The target is a polyketide cyclase from Actinomycetes, or possibly one domain of it: MTATRTMQADADIVFNTASDDTRALAWLPPSLRTCEIVVNTDERTLEWRRNDEQCAYLRVEQGGAGTSEVELRLPDDTGGDDALRALEAEVAENFTAG

The starting binder was an antibody Fv, made of heavy and light variable domains: VH: QVQLQESGPGLVKPSETLSLTCTVSGFSVKDHFLHWVRQAPGKGLEWLGVIQLGDFTVYNTPFTSRLTISVDTSKNQFSLKLSSVTAADTAVYYCARFGVFPDAHWGQGTLVTVSS VL: EIVLTQSPDFQSVTPKEKVTITCRASQSIEGALHWYQQKPDQSPKLLIKHGSTLVSGIPSRFSGSGSGTDFTLTINSLEAEDAATYYCQQLYRTPLTFGQGTKLEIK

Predicted structure:
């Protein structure tokens, strides 16, 4: 099922954070950590695959005024909102506006 | 098939800039986190830095003032420039694609010697 | 910076024996540790990813265990071709770091 969240960061920052393996332990559901990840930077999509089947999918769309809309599709109906909250925390930590 | 191949001059004079290019095939440089690692003769592996999705860079602390990693998406290449080199920068330089979960792919490495 | 300390630095071993190499991290890296084999004049070859996952095509005599700070690479029944230098690598936080290496030789 699909979870969605508006995040207060630009889409490129959110997508880079979601694609960063060093941060995945903090937000990515454990069952997905063995999947192959297919990244499409132009579309800002991540696809988790096992045996040529899609297990999960993430898309980041640019919103207005420095916001992003994030969609996460998981193989079950639970944990998506928790995963997106954890990803948002990683986005905040990754964003170091220096 | 995923492949990475380093290229560039094997000899660089002290105080000049070391410049290497990694040509990749089987994937797009803009869709991966891509690394440079080096190994001085007889020594261990040293991570230099990463370019993330063709854009964001992170450099190892000793190199932040001297290292630039960049990408050319039209050629499917990423590059390393290390300025103000000394003999201590003599090493085999590797480009690589790796991460926590995927398998690792390394170039074959290229020796760069810094000498007068 | 996360320092990885391998033990031993060097070991001369008899074929068919069990070999254990350790990697200790200066702080918890959870399971974000890789093991590489490197032979002279070759690039590193990934053996074990994420602490314990054997990479496809690597002989089953290689195994990895551990999490947190203490990790182990085990070679059950050493073969002559296993003479090499072995490195651990953490991928938990930048800057990414490697252990200093463990050189195995065959008696």
């Amino acid at each position: 099922m699909t979870a969605t969240r508006t995040m207060q960061a630009d889409a490129d920052i959110v997508f880079n954070t979601a694609s960063d393996d060093t941060r995945a332990l903090a937000w990515l559901p454990p069952s997905l950590r063995t999947c192959e990840i297919v990244v499409n930077t132009d579309e800002r999509t991540l696809e988790w695959r096992r045996n040529d089947e899609q297990c999960a999918y993430l898309r980041v769309e640019q919103g207005g005024a420095g916001t992003s809309e994030v969609e996460l599709r998981l193989p079950d109906d639970t944990g998506g909102d928790d995963a997106l909250r954890a990803l948002e925390a990683e986005v905040a930590e990754n964003f170091t506006a220096g | 098939q995923v492949q990475l191949q380093e290229s560039g001059p094997g000899l660089v004079k002290p105080s000049e800039t070391l410049s290497l290019t990694c040509t990749v095939s089987g994937f797009s440089v803009k869709d991966h986190f891509l690394h440079w690692v080096r190994q001085a003769p007889g020594k261990g592996l040293e991570w230099l830095g990463v370019i993330q999705l063709g854009d964001f860079t992170v450099y190892n602390t000793p190199f932040t003032s001297r290292l630039t990693i960049s990408v050319d998406t039209s050629k499917n290449q990423f590059s390393l420039k290390l300025s103000s080199v000394t003999a201590a920068d003599t090493a085999v330089y590797y480009c690589a694609r790796f991460g926590v979960f995927p398998d690792a792919h390394w170039g074959q490495g290229t020796l760069v010697t810094v000498s007068s | 910076e996360i320092v990885l300390t391998q033990s031993p630095d060097f070991q001369s071993v008899t074929p068919k024996e069990k070999v254990t190499i350790t990697c200790r991290a200066s702080q918890s890296i959870e399971g974000a540790l890789h093991w590489y084999q490197q032979k002279p004049d070759q690039s590193p070859k990934l053996l074990i990813k994420h602490g314990s996952t054997l990479v496809s095509g690597i002989p089953s005599r290689f195994s990895g265990s551990g999490s947190g700070t203490d990790f182990t690479l085990t070679i059950n029944s050493l073969e002559a071709e296993d003479a090499a230098t072995y490195y651990c690598q953490q991928l938990y936080r930048t800057p990414l770091t490697f252990g200093q290496g463990t050189k195995l030789e065959i008696k």

The site combined a largely helical stretch of the target, from F15 to L25, with nearby R33 and a strand and loop bearing V39, T41 and D42. Heavy CDR-H1 met the strand and loop and also reached target S19 and D20. Heavy CDR-H2 faced F15 and N16, heavy CDR-H3 covered D21, A24 and R33, and the light chain rested against L25.

Residues are numbered sequentially along each chain, not by an antibody scheme, and binder positions are marked heavy or light. All structures and binding effects here are model predictions, so experiments might show something different.

## Heavy F56N

Heavy F56, in CDR-H2, only grazed target N16, and this variant exchanged its aromatic ring for a small amide. F56N was expected to weaken the complex greatly relative to the starting design, which remained the running best.

The variant could not be placed reliably on the target. The faint original contact does not explain so large a loss, though the ring may have supported the loop's shape or sheltered the interface edge.

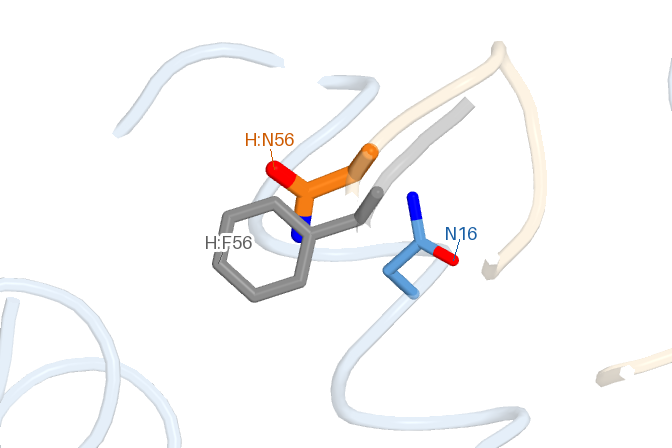
Heavy F56N beside target N16, with the old side chain in gray, the new one in orange and the target residue in blue. The close-ups each come from a single predicted structure, whose polar contacts are dashed; the text follows the consensus of the predictions, so the two can differ.

## Heavy L53V

Heavy L53, also in CDR-H2, lay against target F15. Valine kept the position hydrophobic with a side chain one carbon shorter. Predicted binding after L53V was far worse than that of the running best.

No dependable bound structure emerged. Valine branches closer to the backbone than leucine, and it plausibly lacked the reach to meet the target's ring.

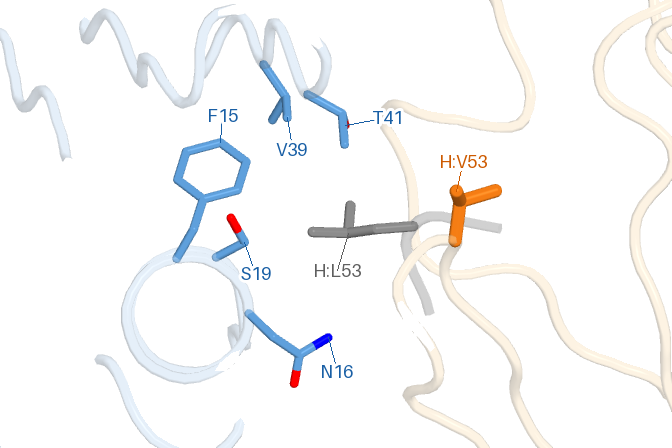
Heavy L53V laid onto the earlier design's pose, with target F15, N16, S19, V39 and T41.

## Heavy F56S

This replacement put a small hydroxyl side chain where heavy F56 had brushed target N16. In simulations of the complex, the F56S variant was predicted to bind far less favorably than the running best.

Its position on the target was uncertain. Serine and asparagine had now fared alike, suggesting that bulk or hydrophobic surface mattered here more than the starting contacts implied.

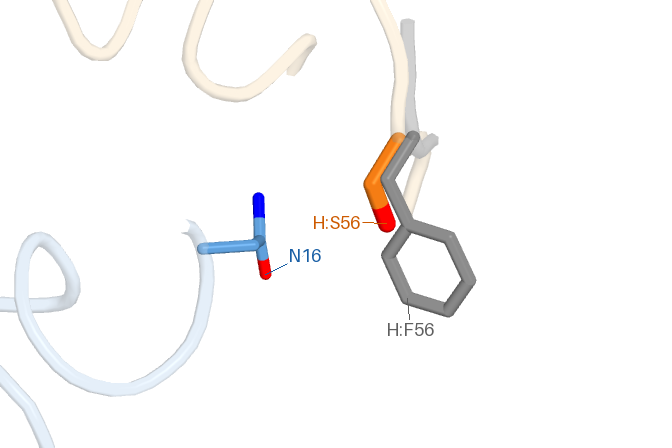
Heavy F56S next to target N16.

## Heavy G99S

Heavy G99, in CDR-H3, made only glancing contact with target D21, and serine gave it a short polar side chain. The computed effect of G99S on binding was strongly detrimental, and the replacement was dropped.

The serine nevertheless sat against target D21 and hydrogen-bonded to it, so the contacts do not account for the result. Glycine permits backbone angles and tight spacing that other residues resist, and the new bond may have come at the cost of a strained loop.

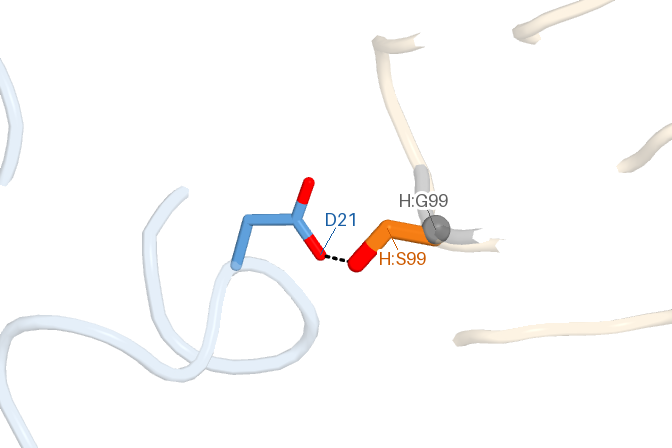
Heavy G99S with target D21.

## Heavy L53F

Here the leucine resting on target F15 became a larger, aromatic phenylalanine. With heavy L53F in the binder, the complex was predicted to be much less stable than with the running best.

There was no trustworthy pose to inspect. Since both a smaller and a larger hydrophobic residue had done badly, the position probably depended on leucine's particular shape.

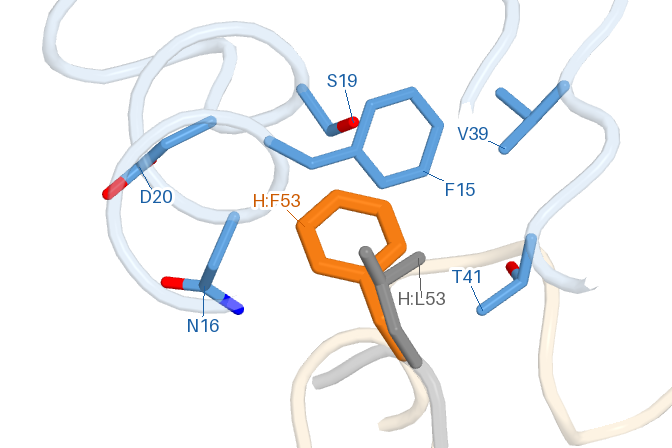
Heavy L53F superimposed on the earlier design's pose, among target F15, N16, S19, D20, V39 and T41.

## Heavy D31H

Heavy D31, in CDR-H1, leaned on target V39 and hydrogen-bonded to both the backbone and side chain of T41. Here's what D31H did to the modelled binder: it lowered affinity sharply, leaving the starting design ahead.

The binding geometry was unresolved. Histidine can form hydrogen bonds, but its ring was probably too bulky to put them where aspartate had.

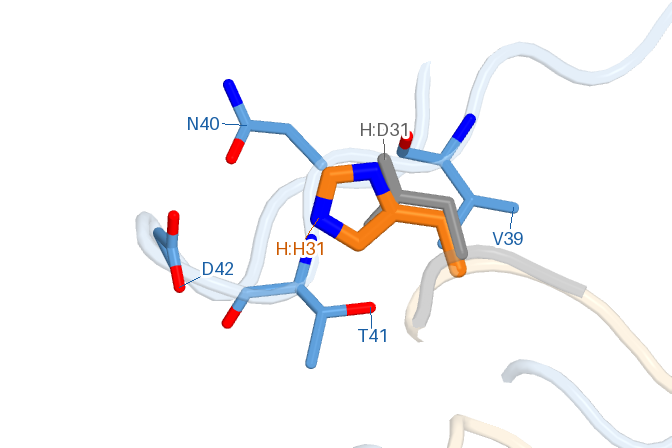
Heavy D31H placed on the earlier design's pose, near target V39, N40, T41 and D42.

## Heavy D31N

The same aspartate, held against target V39 and T41, became asparagine, which is similar in size but uncharged. Heavy D31N was expected to strengthen the complex, and this variant became the running best.

Heavy N31 kept the old contacts and added a hydrogen bond to the backbone of target V39. An amide can donate hydrogen bonds as well as accept them, which likely suited the exposed backbone there. Elsewhere, light R93 gained a salt bridge to target E93 while also approaching the like-charged target R23.

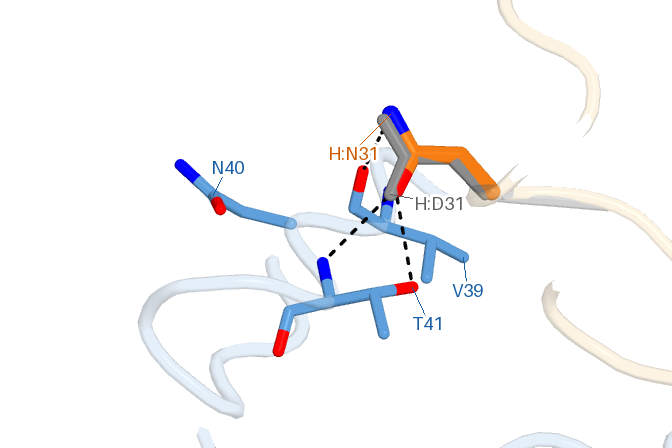
Heavy D31N alongside target V39, N40 and T41.

## Heavy N31F

Phenylalanine next replaced heavy N31, whose amide had bonded to target V39 and T41. Modelled binding after N31F was far worse than that of the running best, so asparagine stayed.

The variant had no well-defined place on the target. A phenyl ring offers none of the amide's hydrogen bonds and needs much more room, and either could have caused the loss.

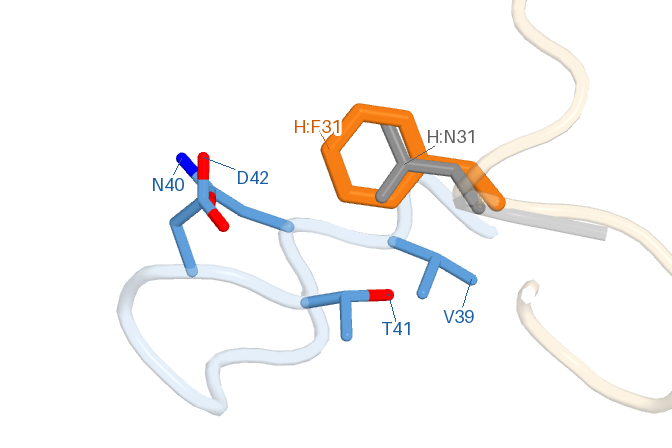
Heavy N31F overlaid on the earlier design's pose, with target V39, N40, T41 and D42.

## Heavy P102R

Heavy P102, in CDR-H3, scarcely reached target D21. Arginine put a long, positively charged side chain in its place. The P102R variant was predicted to bind more favorably than the running best, and the replacement was carried forward with D31N.

Heavy R102 lay against target D21 and formed a salt bridge with it. The backbone of light L91 gained a hydrogen bond to target T22, while heavy F101 lost its packing against D21. A flexible, hydrophilic residue may have suited this polar spot better than proline, and this comparison alone could not credit the salt bridge.

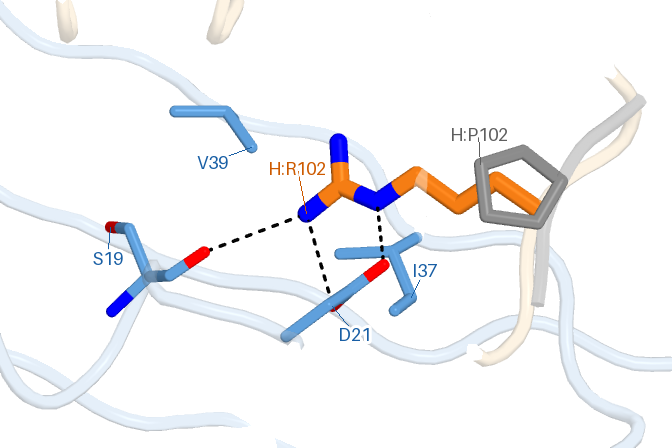
Heavy P102R with target S19, D21, I37 and V39.

## Heavy V100N

Heavy V100, in CDR-H3, pressed against target D21 and hydrogen-bonded to it through its own backbone. Asparagine made the position polar. The predicted effect of V100N on binding was roughly neutral, and valine was retained.

Heavy N100 still touched D21, but the backbone bond disappeared, as did the one between light L91 and target T22. Those bonds apparently contributed little, or their loss was offset in ways the contacts did not show.

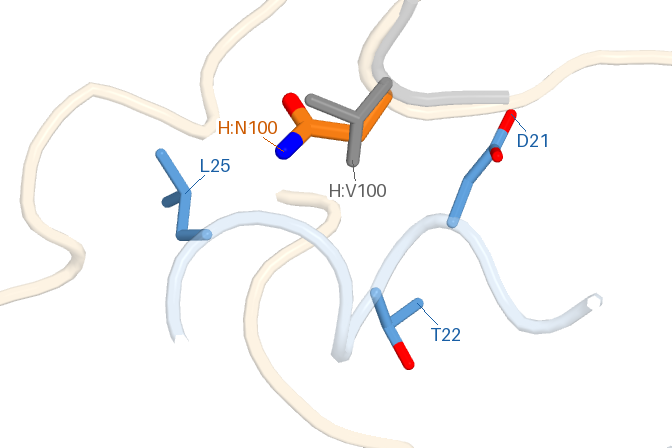
Heavy V100N near target D21, T22 and L25.

## Heavy R102L

Heavy R102 had been packed against target D21 and paired with its charge. Leucine offered a shorter, nonpolar alternative. Once the binder acquired R102L, the complex was computed to be less stable, so the running best kept arginine.

Heavy L102 made only marginal contact with D21. Like proline, it was probably a poorer neighbor for a carboxylate, which prefers water or polar groups around it.

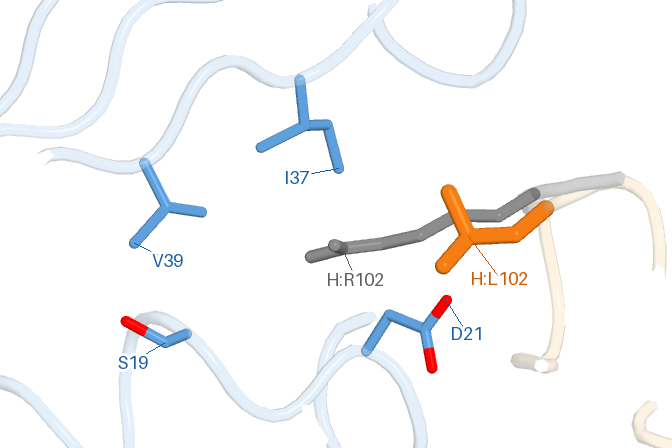
Heavy R102L among target S19, D21, I37 and V39.

## Heavy R102K

Lysine preserved the positive charge of heavy R102, the salt-bridge partner of target D21, but carried it on a smaller end group. Here's what R102K did in the predictions: it kept affinity about the same, and the running best was unchanged.

Heavy K102 merely skimmed target D21 and I37, with no salt bridge. That suggested a long, hydrophilic side chain was enough without the specific pairing.

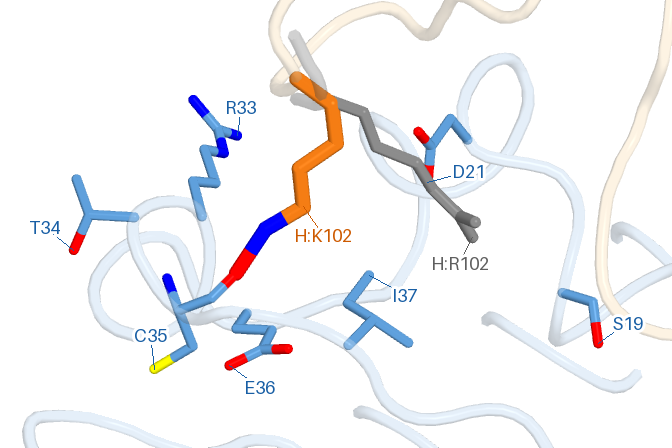
Heavy R102K with target S19, D21 and the stretch from R33 to I37.

## Heavy N31M

Flexible, nonpolar methionine took the place of heavy N31, which had been hydrogen-bonded to target V39 and T41. N31M was expected to weaken the complex substantially and was not kept.

Heavy M31 hardly engaged target V39, N40 or T41. The backbone hydrogen bonds from heavy K30 to target T41 and from light L91 to target T22 were also lost, although heavy L53 gained packing against V39 and T41. The compact amide seemed to anchor CDR-H1 in a way that hydrophobic contact could not replace.

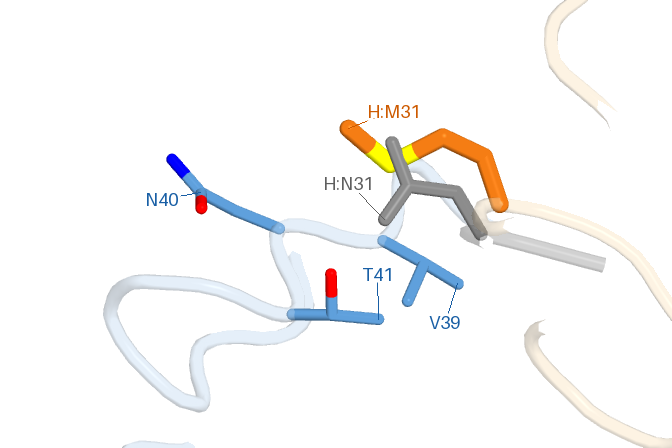
Heavy N31M beside target V39, N40 and T41.

## Heavy G54F

Heavy G54, in CDR-H2, had no lasting contact with the target, and phenylalanine added a large ring there. Predicted binding after G54F was better than that of the running best, so it joined D31N+P102R.

Heavy F54 nestled against target D12, F15, T41 and R44. Target N16 also gained packing from heavy F33 and a hydrogen bond from the backbone of heavy L53, while light L91 lost its bond to target T22. The ring likely filled unused space between the target's helix and the neighboring loop and strand. Even charged residues have carbon segments on which a ring can rest.

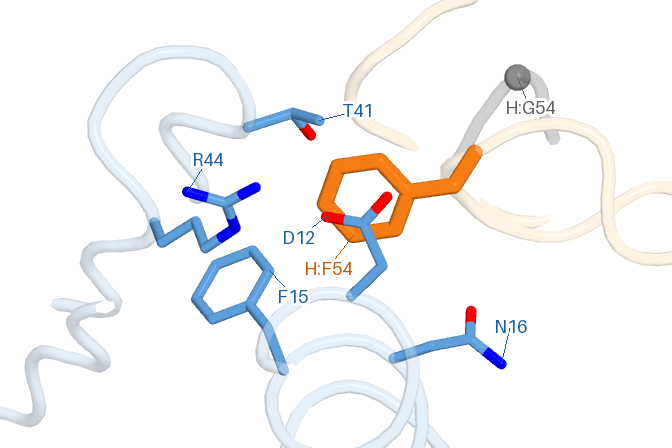
Heavy G54F, with the old binder laid onto the new pose, among target D12, F15, N16, T41 and R44.

## Heavy F101E

In the running best, heavy F101 of CDR-H3 lay against target L25 and R33. Glutamate exchanged its ring for a negative charge. The F101E variant was computed to bind about as favorably as the running best, and phenylalanine stayed.

Heavy E101 kept the packing against R33 but lost L25. Attraction to the target's arginine may have compensated, although no salt bridge appeared.

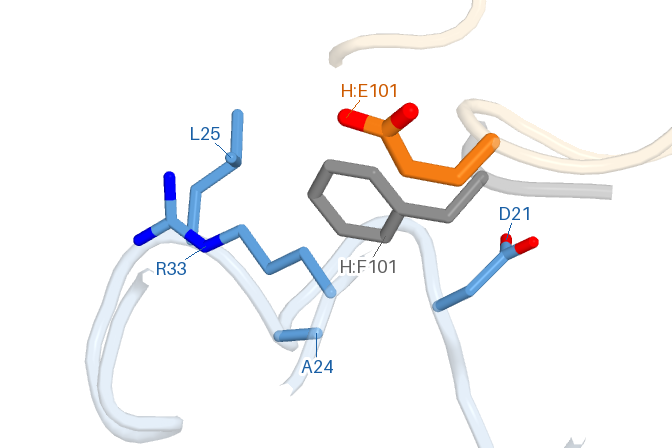
Heavy F101E near target D21, A24, L25 and R33.

## Heavy R102E

Heavy R102 now had a salt bridge to target D21 and rested on I37. Glutamate reversed its charge. With R102E in place, the complex was predicted to be about as stable as before, and arginine was retained.

Heavy E102 sat close to the like-charged D21, which would ordinarily be unfavorable, so the contacts do not explain this tolerance. Together with the lysine and leucine results, it suggested that a long polar side chain mattered more than the sign of its charge. Glutamate, however, was tested only with heavy F54 present.

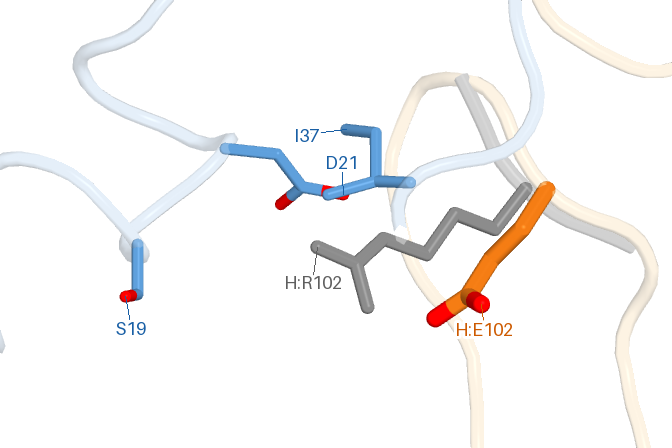
Heavy R102E with target S19, D21 and I37.

## What the target wants from a binder

The best design overall carried heavy D31N+G54F+P102R. It was predicted to bind far better than the start, with a confidently modelled interface.

Its sequence was: VH: QVQLQESGPGLVKPSETLSLTCTVSGFSVKNHFLHWVRQAPGKGLEWLGVIQLFDFTVYNTPFTSRLTISVDTSKNQFSLKLSSVTAADTAVYYCARFGVFRDAHWGQGTLVTVSS VL: EIVLTQSPDFQSVTPKEKVTITCRASQSIEGALHWYQQKPDQSPKLLIKHGSTLVSGIPSRFSGSGSGTDFTLTINSLEAEDAATYYCQQLYRTPLTFGQGTKLEIK

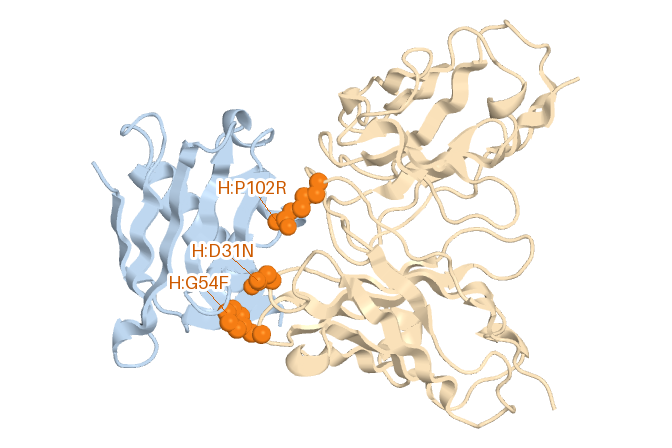
The whole final complex, with the target in pale blue, the binder in pale orange and the side chains of heavy D31N+G54F+P102R as orange spheres.

The predictions favor a compact amide at heavy 31, able to hydrogen-bond to the target backbone at V39 and T41. In CDR-H2 they favor a hydrophobic cluster: leucine at heavy 53 against target F15, phenylalanine at heavy 54 reaching from D12 and F15 to T41 and R44, and phenylalanine at heavy 56, which in the final complex lay along D12, I13 and N16.

Around target D21, they favor glycine at heavy 99 and a long, hydrophilic residue at heavy 102, with no clear need for a salt bridge. Heavy 100 and 101 each tolerated the polar replacement tried. Other contacts completed the interface, though their importance went untested: heavy K30 with target T41 and D42, heavy F33 with N16, S19 and D20, heavy Q52 with N16, light Y92 with L25, and light R93 with target E93.

The predictions argue against bulky or nonpolar residues at heavy 31, resizing the leucine at heavy 53, small polar residues at heavy 56, even a side chain as small as serine at heavy 99, and proline or leucine at heavy 102.